A site that mixes exposed hydrophobic side chains with charged ones poses a chemical problem: a binder has to cover the greasy parts without leaving buried polar groups unpaired. The archaeal UPF0147 protein GACE_1992 presents such a surface, mostly on helices, and the binder here is an antibody Fv.

Target sequence: MNEVLETLDRIIHDDSVPRNVRKTAGEIKEDLLAGGDISLKAASAISILEDLSADPNLPMHVRTMIWNLVSNLERLTVQ

Starting design: VH: QITLKESGPTLVKPTQTLTLTCTFSGFSLNTAVVGVSWIRQPPGKALEWLALILRNGKTFNNPSLKSRLTVTKDTSKNQVVLTMTNMDPVDTATYYCARIYGIPAFDYWGQGTLVTVSS VL: DIQMTQSPSSLSTSVGDRVTITCRASQGISYYLAWYQQKPGKAPKLLIYEASTLQSGVASRFSGSGSGTDFTFTISSLQPEDVATYFCQQGYGYPLTFGQGTKLEIK

All structures here are computed, and each verdict on binding comes from scoring those models rather than from measurement. Numbering is sequential along each chain, not by an antibody scheme. Binder residues are marked heavy or light, and unmarked residues belong to the target. Each step is compared with the parent sequence, the best design so far.

Step 1. Should heavy Gly102Gln be avoided?

Result: Yes, predicted binding drops. Heavy Gly102 in CDR-H3 hydrogen-bonds through its backbone to target Asn68. The variant cannot be placed reliably, but a side chain may hinder that close approach.

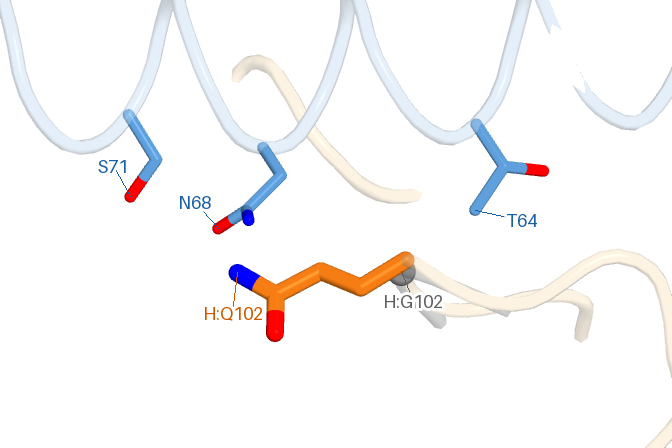
Heavy Gly102Gln near target Thr64, Asn68 and Ser71, with the old side chain gray, the new one orange and target residues blue. Only one of the repeated predictions is pictured each time, with dashes for its possible hydrogen bonds; the text follows the consensus of the predictions, so the two can differ.

Step 2. With heavy Phe60Asp, does the binder become less sticky?

Result: No, it is predicted to be about equally sticky, and the parent sequence stays. The CDR-H2 ring lies against target Ala54 and Arg63, whereas aspartate forms a salt bridge with Arg63. Charge pairing seems to compensate for the lost packing.

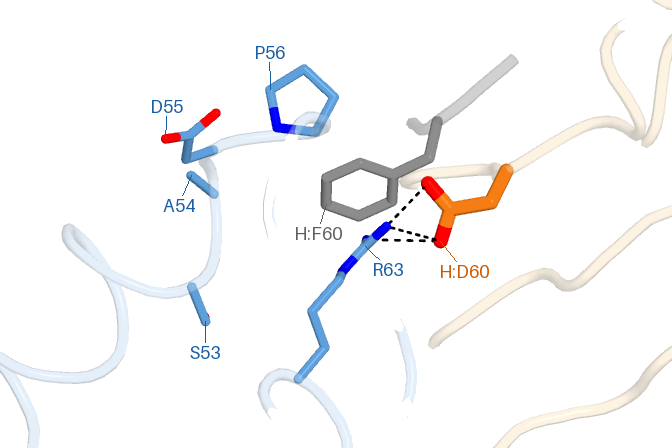
Heavy Phe60Asp near target Ala54, Pro56 and Arg63.

Step 3. Could heavy Pro104Arg + light Tyr92Asn weaken the interaction?

Result: Yes, it is expected to weaken greatly. Heavy Pro104 in CDR-H3 rests on target Thr64. Light Tyr92 in CDR-L3 touches Ser16 and His61, and its backbone hydrogen-bonds to Met60 and His61. The variant has no dependable model, and either change could be responsible.

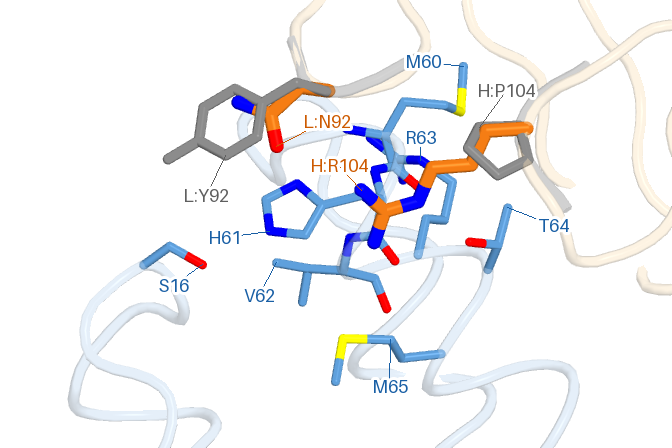
Heavy Pro104Arg + light Tyr92Asn laid onto the parent's pose, near target Ser16, Met60, His61 and Thr64.

Step 4. Should light Tyr32Leu be avoided?

Result: Yes, computed binding falls. This CDR-L1 tyrosine leans on target His61. Where leucine would sit is uncertain, but a flat ring probably suits histidine better than a branched side chain does.

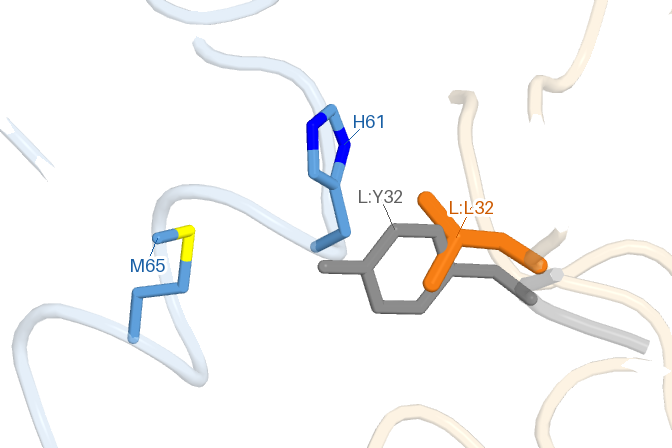
Light Tyr32Leu beside target His61 and Met65.

Step 5. Does heavy Pro104Tyr make the binder less sticky?

Result: Yes, far less in the prediction. Proline meets target Thr64, while tyrosine yields no trustworthy pose. The larger ring may not fit, and the loop may miss proline's restraint on its backbone.

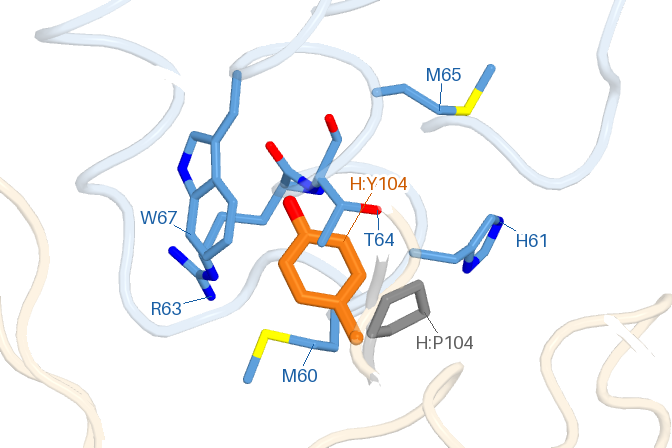
Heavy Pro104Tyr laid onto the parent's pose, near target His61, Thr64 and Trp67.

Step 6. Could heavy Asn56Val weaken the interaction?

Result: Yes, weaker binding is predicted. Heavy Asn56 in CDR-H2 only grazes target Glu50, and the variant's placement is unclear, so contacts explain little. A polar amide may be a better neighbour for that carboxylate.

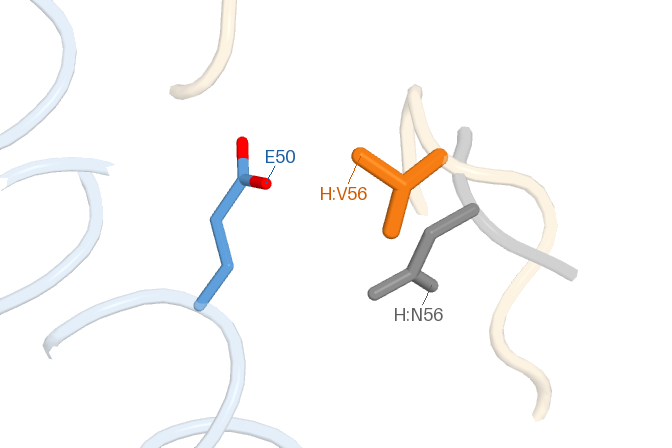
Heavy Asn56Val beside target Glu50.

Step 7. Should heavy Val33Tyr be avoided?

Result: Yes, predicted binding drops sharply. This CDR-H1 valine sits against target Trp67 and Asn68. No convincing complex emerges with tyrosine, which suggests too little room for its ring.

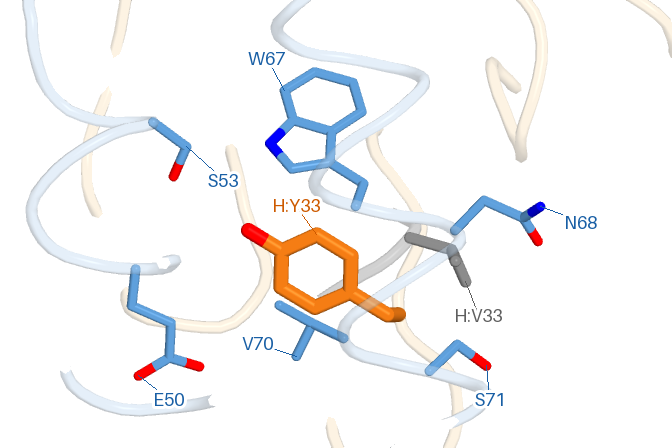
Heavy Val33Tyr near target Trp67, Asn68, Val70 and Ser71.

Step 8. With heavy Leu54Thr, does the binder become less sticky?

Result: No, it is predicted to be stickier, and the change joins the parent sequence. Both side chains contact target Trp67 from CDR-H2, so the contacts alone do not explain the gain. The shorter threonine may accommodate the indole more comfortably.

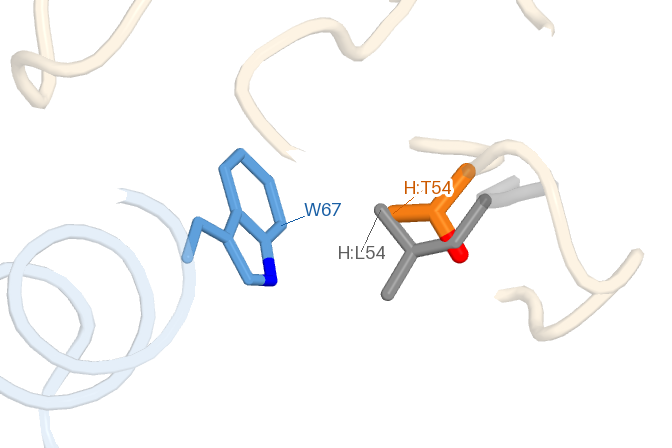
Heavy Leu54Thr beside target Trp67.

Step 9. Could heavy Arg55Asn + heavy Phe60Asp weaken the interaction?

Result: Yes, the computed loss is large. Heavy Arg55 forms salt bridges with target Glu50 and Glu74, and heavy Phe60 covers Ala54, Pro56 and Arg63. The variant's pose is unresolved. Since the aspartate alone is neutral on the earlier parent, suspicion falls on losing the arginine.

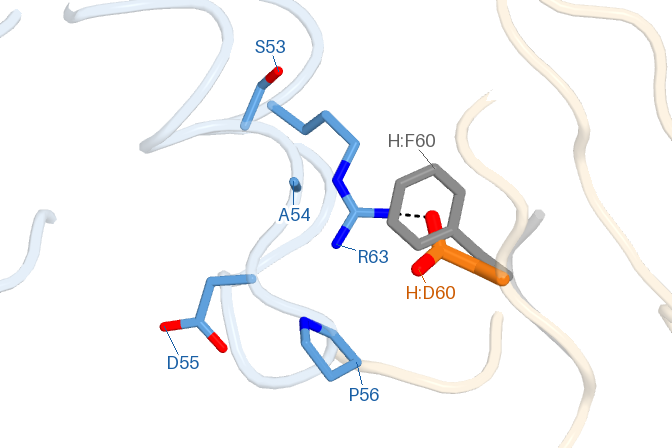
Heavy Phe60Asp, one of the paired changes, near target Ala54, Pro56 and Arg63.

Step 10. Should heavy Lys58Trp + light Gly93Trp be avoided?

Result: Yes, modelled binding declines. Heavy Trp58 keeps the lysine's contact with target Ala54. Light Gly93 in CDR-L3 hardly reaches Met60, while its replacement lies against Asn57, Leu58 and Pro59. The added contact does not explain the loss, though either bulky ring might strain its loop.

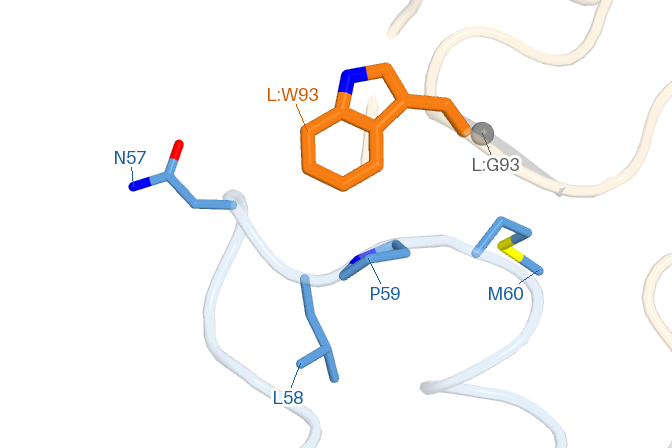
Light Gly93Trp near target Asn57, Leu58, Pro59 and Met60.

Step 11. Does heavy Phe60Trp make the binder less sticky?

Result: Yes, it is expected to be less sticky. Tryptophan retains the contacts with target Ala54, Pro56 and Arg63, but heavy Val33 loses Asn68 and light Tyr94 loses Met60. The bigger ring may nudge the partners apart elsewhere.

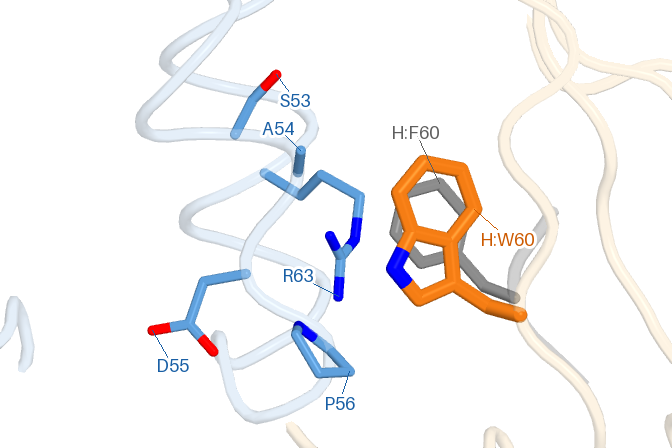
Heavy Phe60Trp near target Ala54, Pro56 and Arg63.

Step 12. Could heavy Lys58Asn weaken the interaction?

Result: Unlikely; it is predicted to strengthen it, and the change is carried forward. The CDR-H2 lysine rests on target Ala54, which asparagine only brushes. Reduced contact does not account for the gain, but shedding a long, flexible, charged side chain may lower the cost of association.

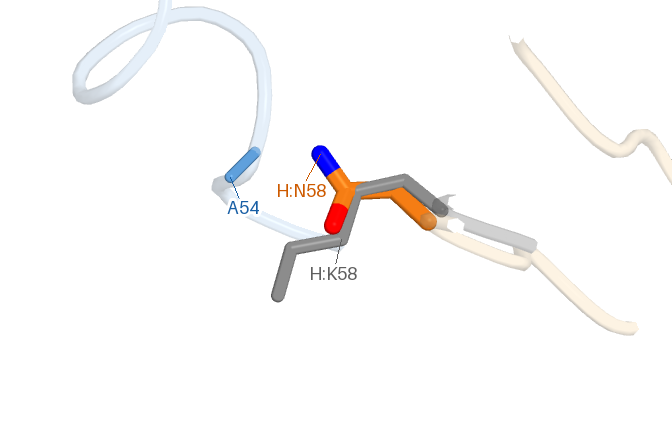
Heavy Lys58Asn beside target Ala54.

Step 13. Should heavy Arg55Gln be avoided?

Result: Yes, predicted binding falls steeply. The salt bridges to target Glu50 and Glu74 give way to a faint touch on Glu50. Glutamine is polar but shorter and neutral, so this acidic patch appears to need arginine's charge and reach.

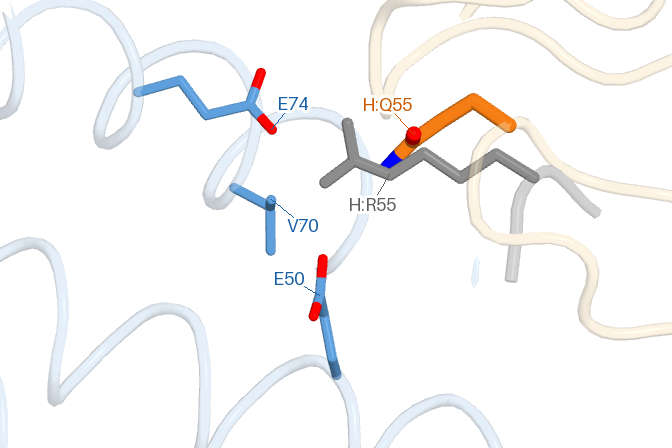
Heavy Arg55Gln near target Glu50, Val70 and Glu74.

Step 14. With heavy Ala32Gly + light Tyr94Asp, does the binder become less sticky?

Result: Yes, less sticky as modelled. Heavy Ala32 in CDR-H1 nestles against target Val70 and Ser71, whereas glycine merely skims Trp67 and Glu74. In CDR-L3, light Tyr94Asp trades packing against Met60 for a salt bridge to Arg63. Elsewhere, heavy Val33 gains Ser71, heavy Trp49 gains Met60, and light Tyr92 adds a backbone-to-backbone hydrogen bond with His61. This step alone cannot assign the loss to either change.

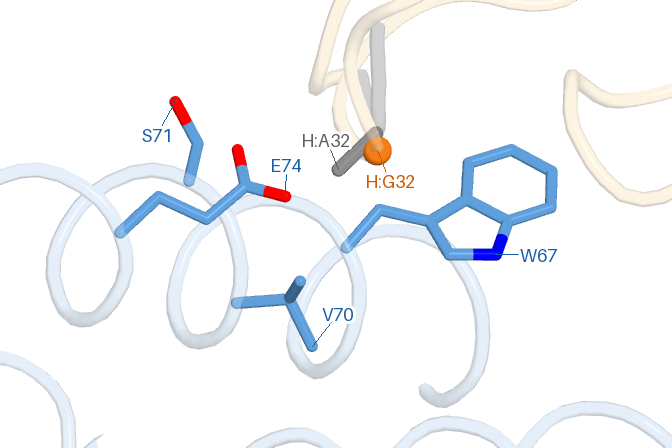
Heavy Ala32Gly, one of the paired changes, near target Trp67, Val70, Ser71 and Glu74.

Step 15. Could heavy Pro104Ile weaken the interaction?

Result: Yes, a large weakening is predicted. In this parent the proline touches target Met60, His61 and Thr64, while isoleucine gives no reliable pose. With an aliphatic replacement faring poorly like the aromatic one, proline's compact, rigid shape is probably what matters.

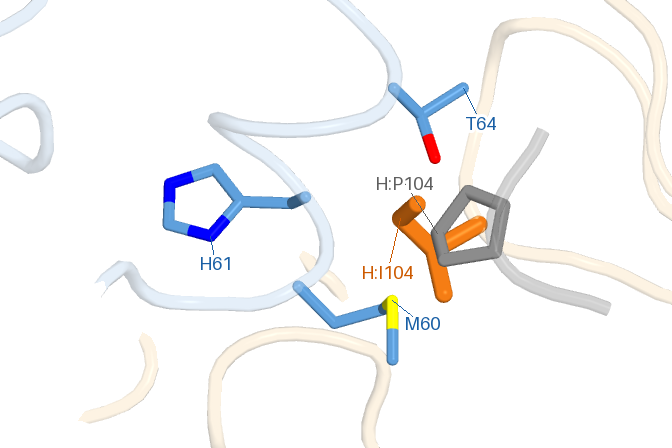
Heavy Pro104Ile near target Met60, His61 and Thr64.

Step 16. Should heavy Gly35Ala + light Tyr94Asp be avoided?

Result: No, it boosts predicted binding, and both changes enter the parent sequence. Heavy Gly35 in CDR-H1 scarcely meets target Trp67, while alanine packs against it, plausibly filling a small gap. Light Tyr94Asp again swaps Met60 contact for the Arg63 salt bridge, and light Tyr92 again gains the backbone bond to His61. Neither change is tested alone, so the credit belongs to the pair.

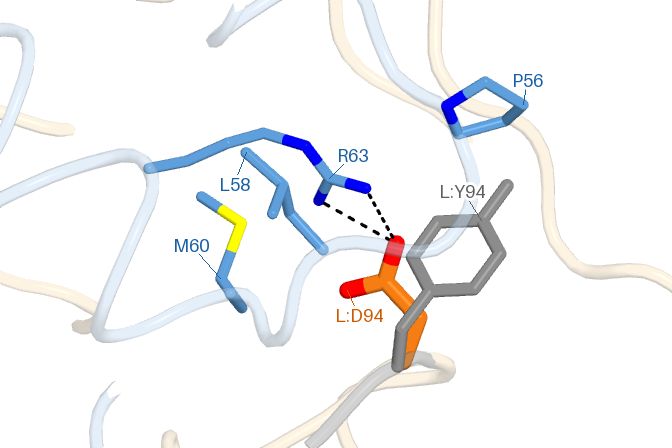
Light Tyr94Asp near target Pro56, Leu58, Met60 and Arg63.

Step 17. Does heavy Ala32Gly alone make the binder less sticky?

Result: Yes, it is computed to be less sticky. Packing against target Val70 and Ser71 dwindles to glancing contact with Trp67, Val70 and Glu74, although heavy Val33 gains Ser71 and heavy Trp49 gains Met60. The methyl group probably supplies useful packing or steadies the loop, and its removal may also explain step 14.

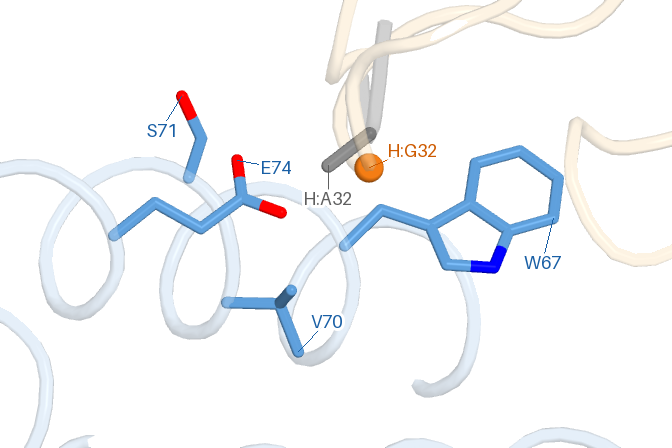
Heavy Ala32Gly near target Trp67, Val70, Ser71 and Glu74.

The best design comes from step 16 and carries heavy Gly35Ala + heavy Leu54Thr + heavy Lys58Asn + light Tyr94Asp. Its interface is modelled with confidence, and its predicted binding is far better than the starting design's.

Final sequence: VH: QITLKESGPTLVKPTQTLTLTCTFSGFSLNTAVVAVSWIRQPPGKALEWLALITRNGNTFNNPSLKSRLTVTKDTSKNQVVLTMTNMDPVDTATYYCARIYGIPAFDYWGQGTLVTVSS VL: DIQMTQSPSSLSTSVGDRVTITCRASQGISYYLAWYQQKPGKAPKLLIYEASTLQSGVASRFSGSGSGTDFTFTISSLQPEDVATYFCQQGYGDPLTFGQGTKLEIK

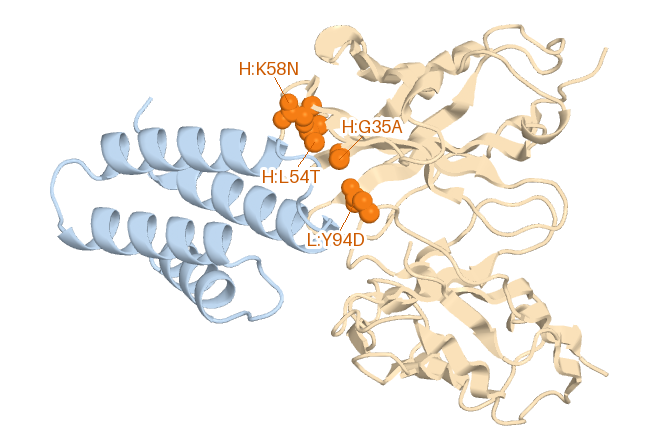
The whole final complex, with the target pale blue, the binder pale orange and side chains that differ from the start as orange spheres.

The predictions favor a binder that pairs the target's charges and fits closely around Trp67 and His61. Arginine at heavy 55 serves target Glu50 and Glu74, with a polar asparagine at heavy 56 hydrogen-bonding to Glu50. Aspartate at light 94 meets Arg63 and is favored together with alanine at heavy 35. Compact side chains suit the helix bearing Trp67: alanine at heavy 32 and 35, valine at heavy 33 and threonine at heavy 54. Around Met60 and His61, the favored design keeps tyrosines at light 32 and 92, along with backbone hydrogen bonds from light 91 and 92. Heavy 102 does best as glycine, heavy 104 as proline and heavy 58 as asparagine, while heavy 60 keeps phenylalanine, though it tolerates aspartate in the starting design.

The predictions argue most strongly against neutralizing heavy Arg55, replacing heavy Pro104 or putting a large ring at heavy 33. They also discourage trimming heavy Ala32 to glycine and adding tryptophans simply to cover more surface.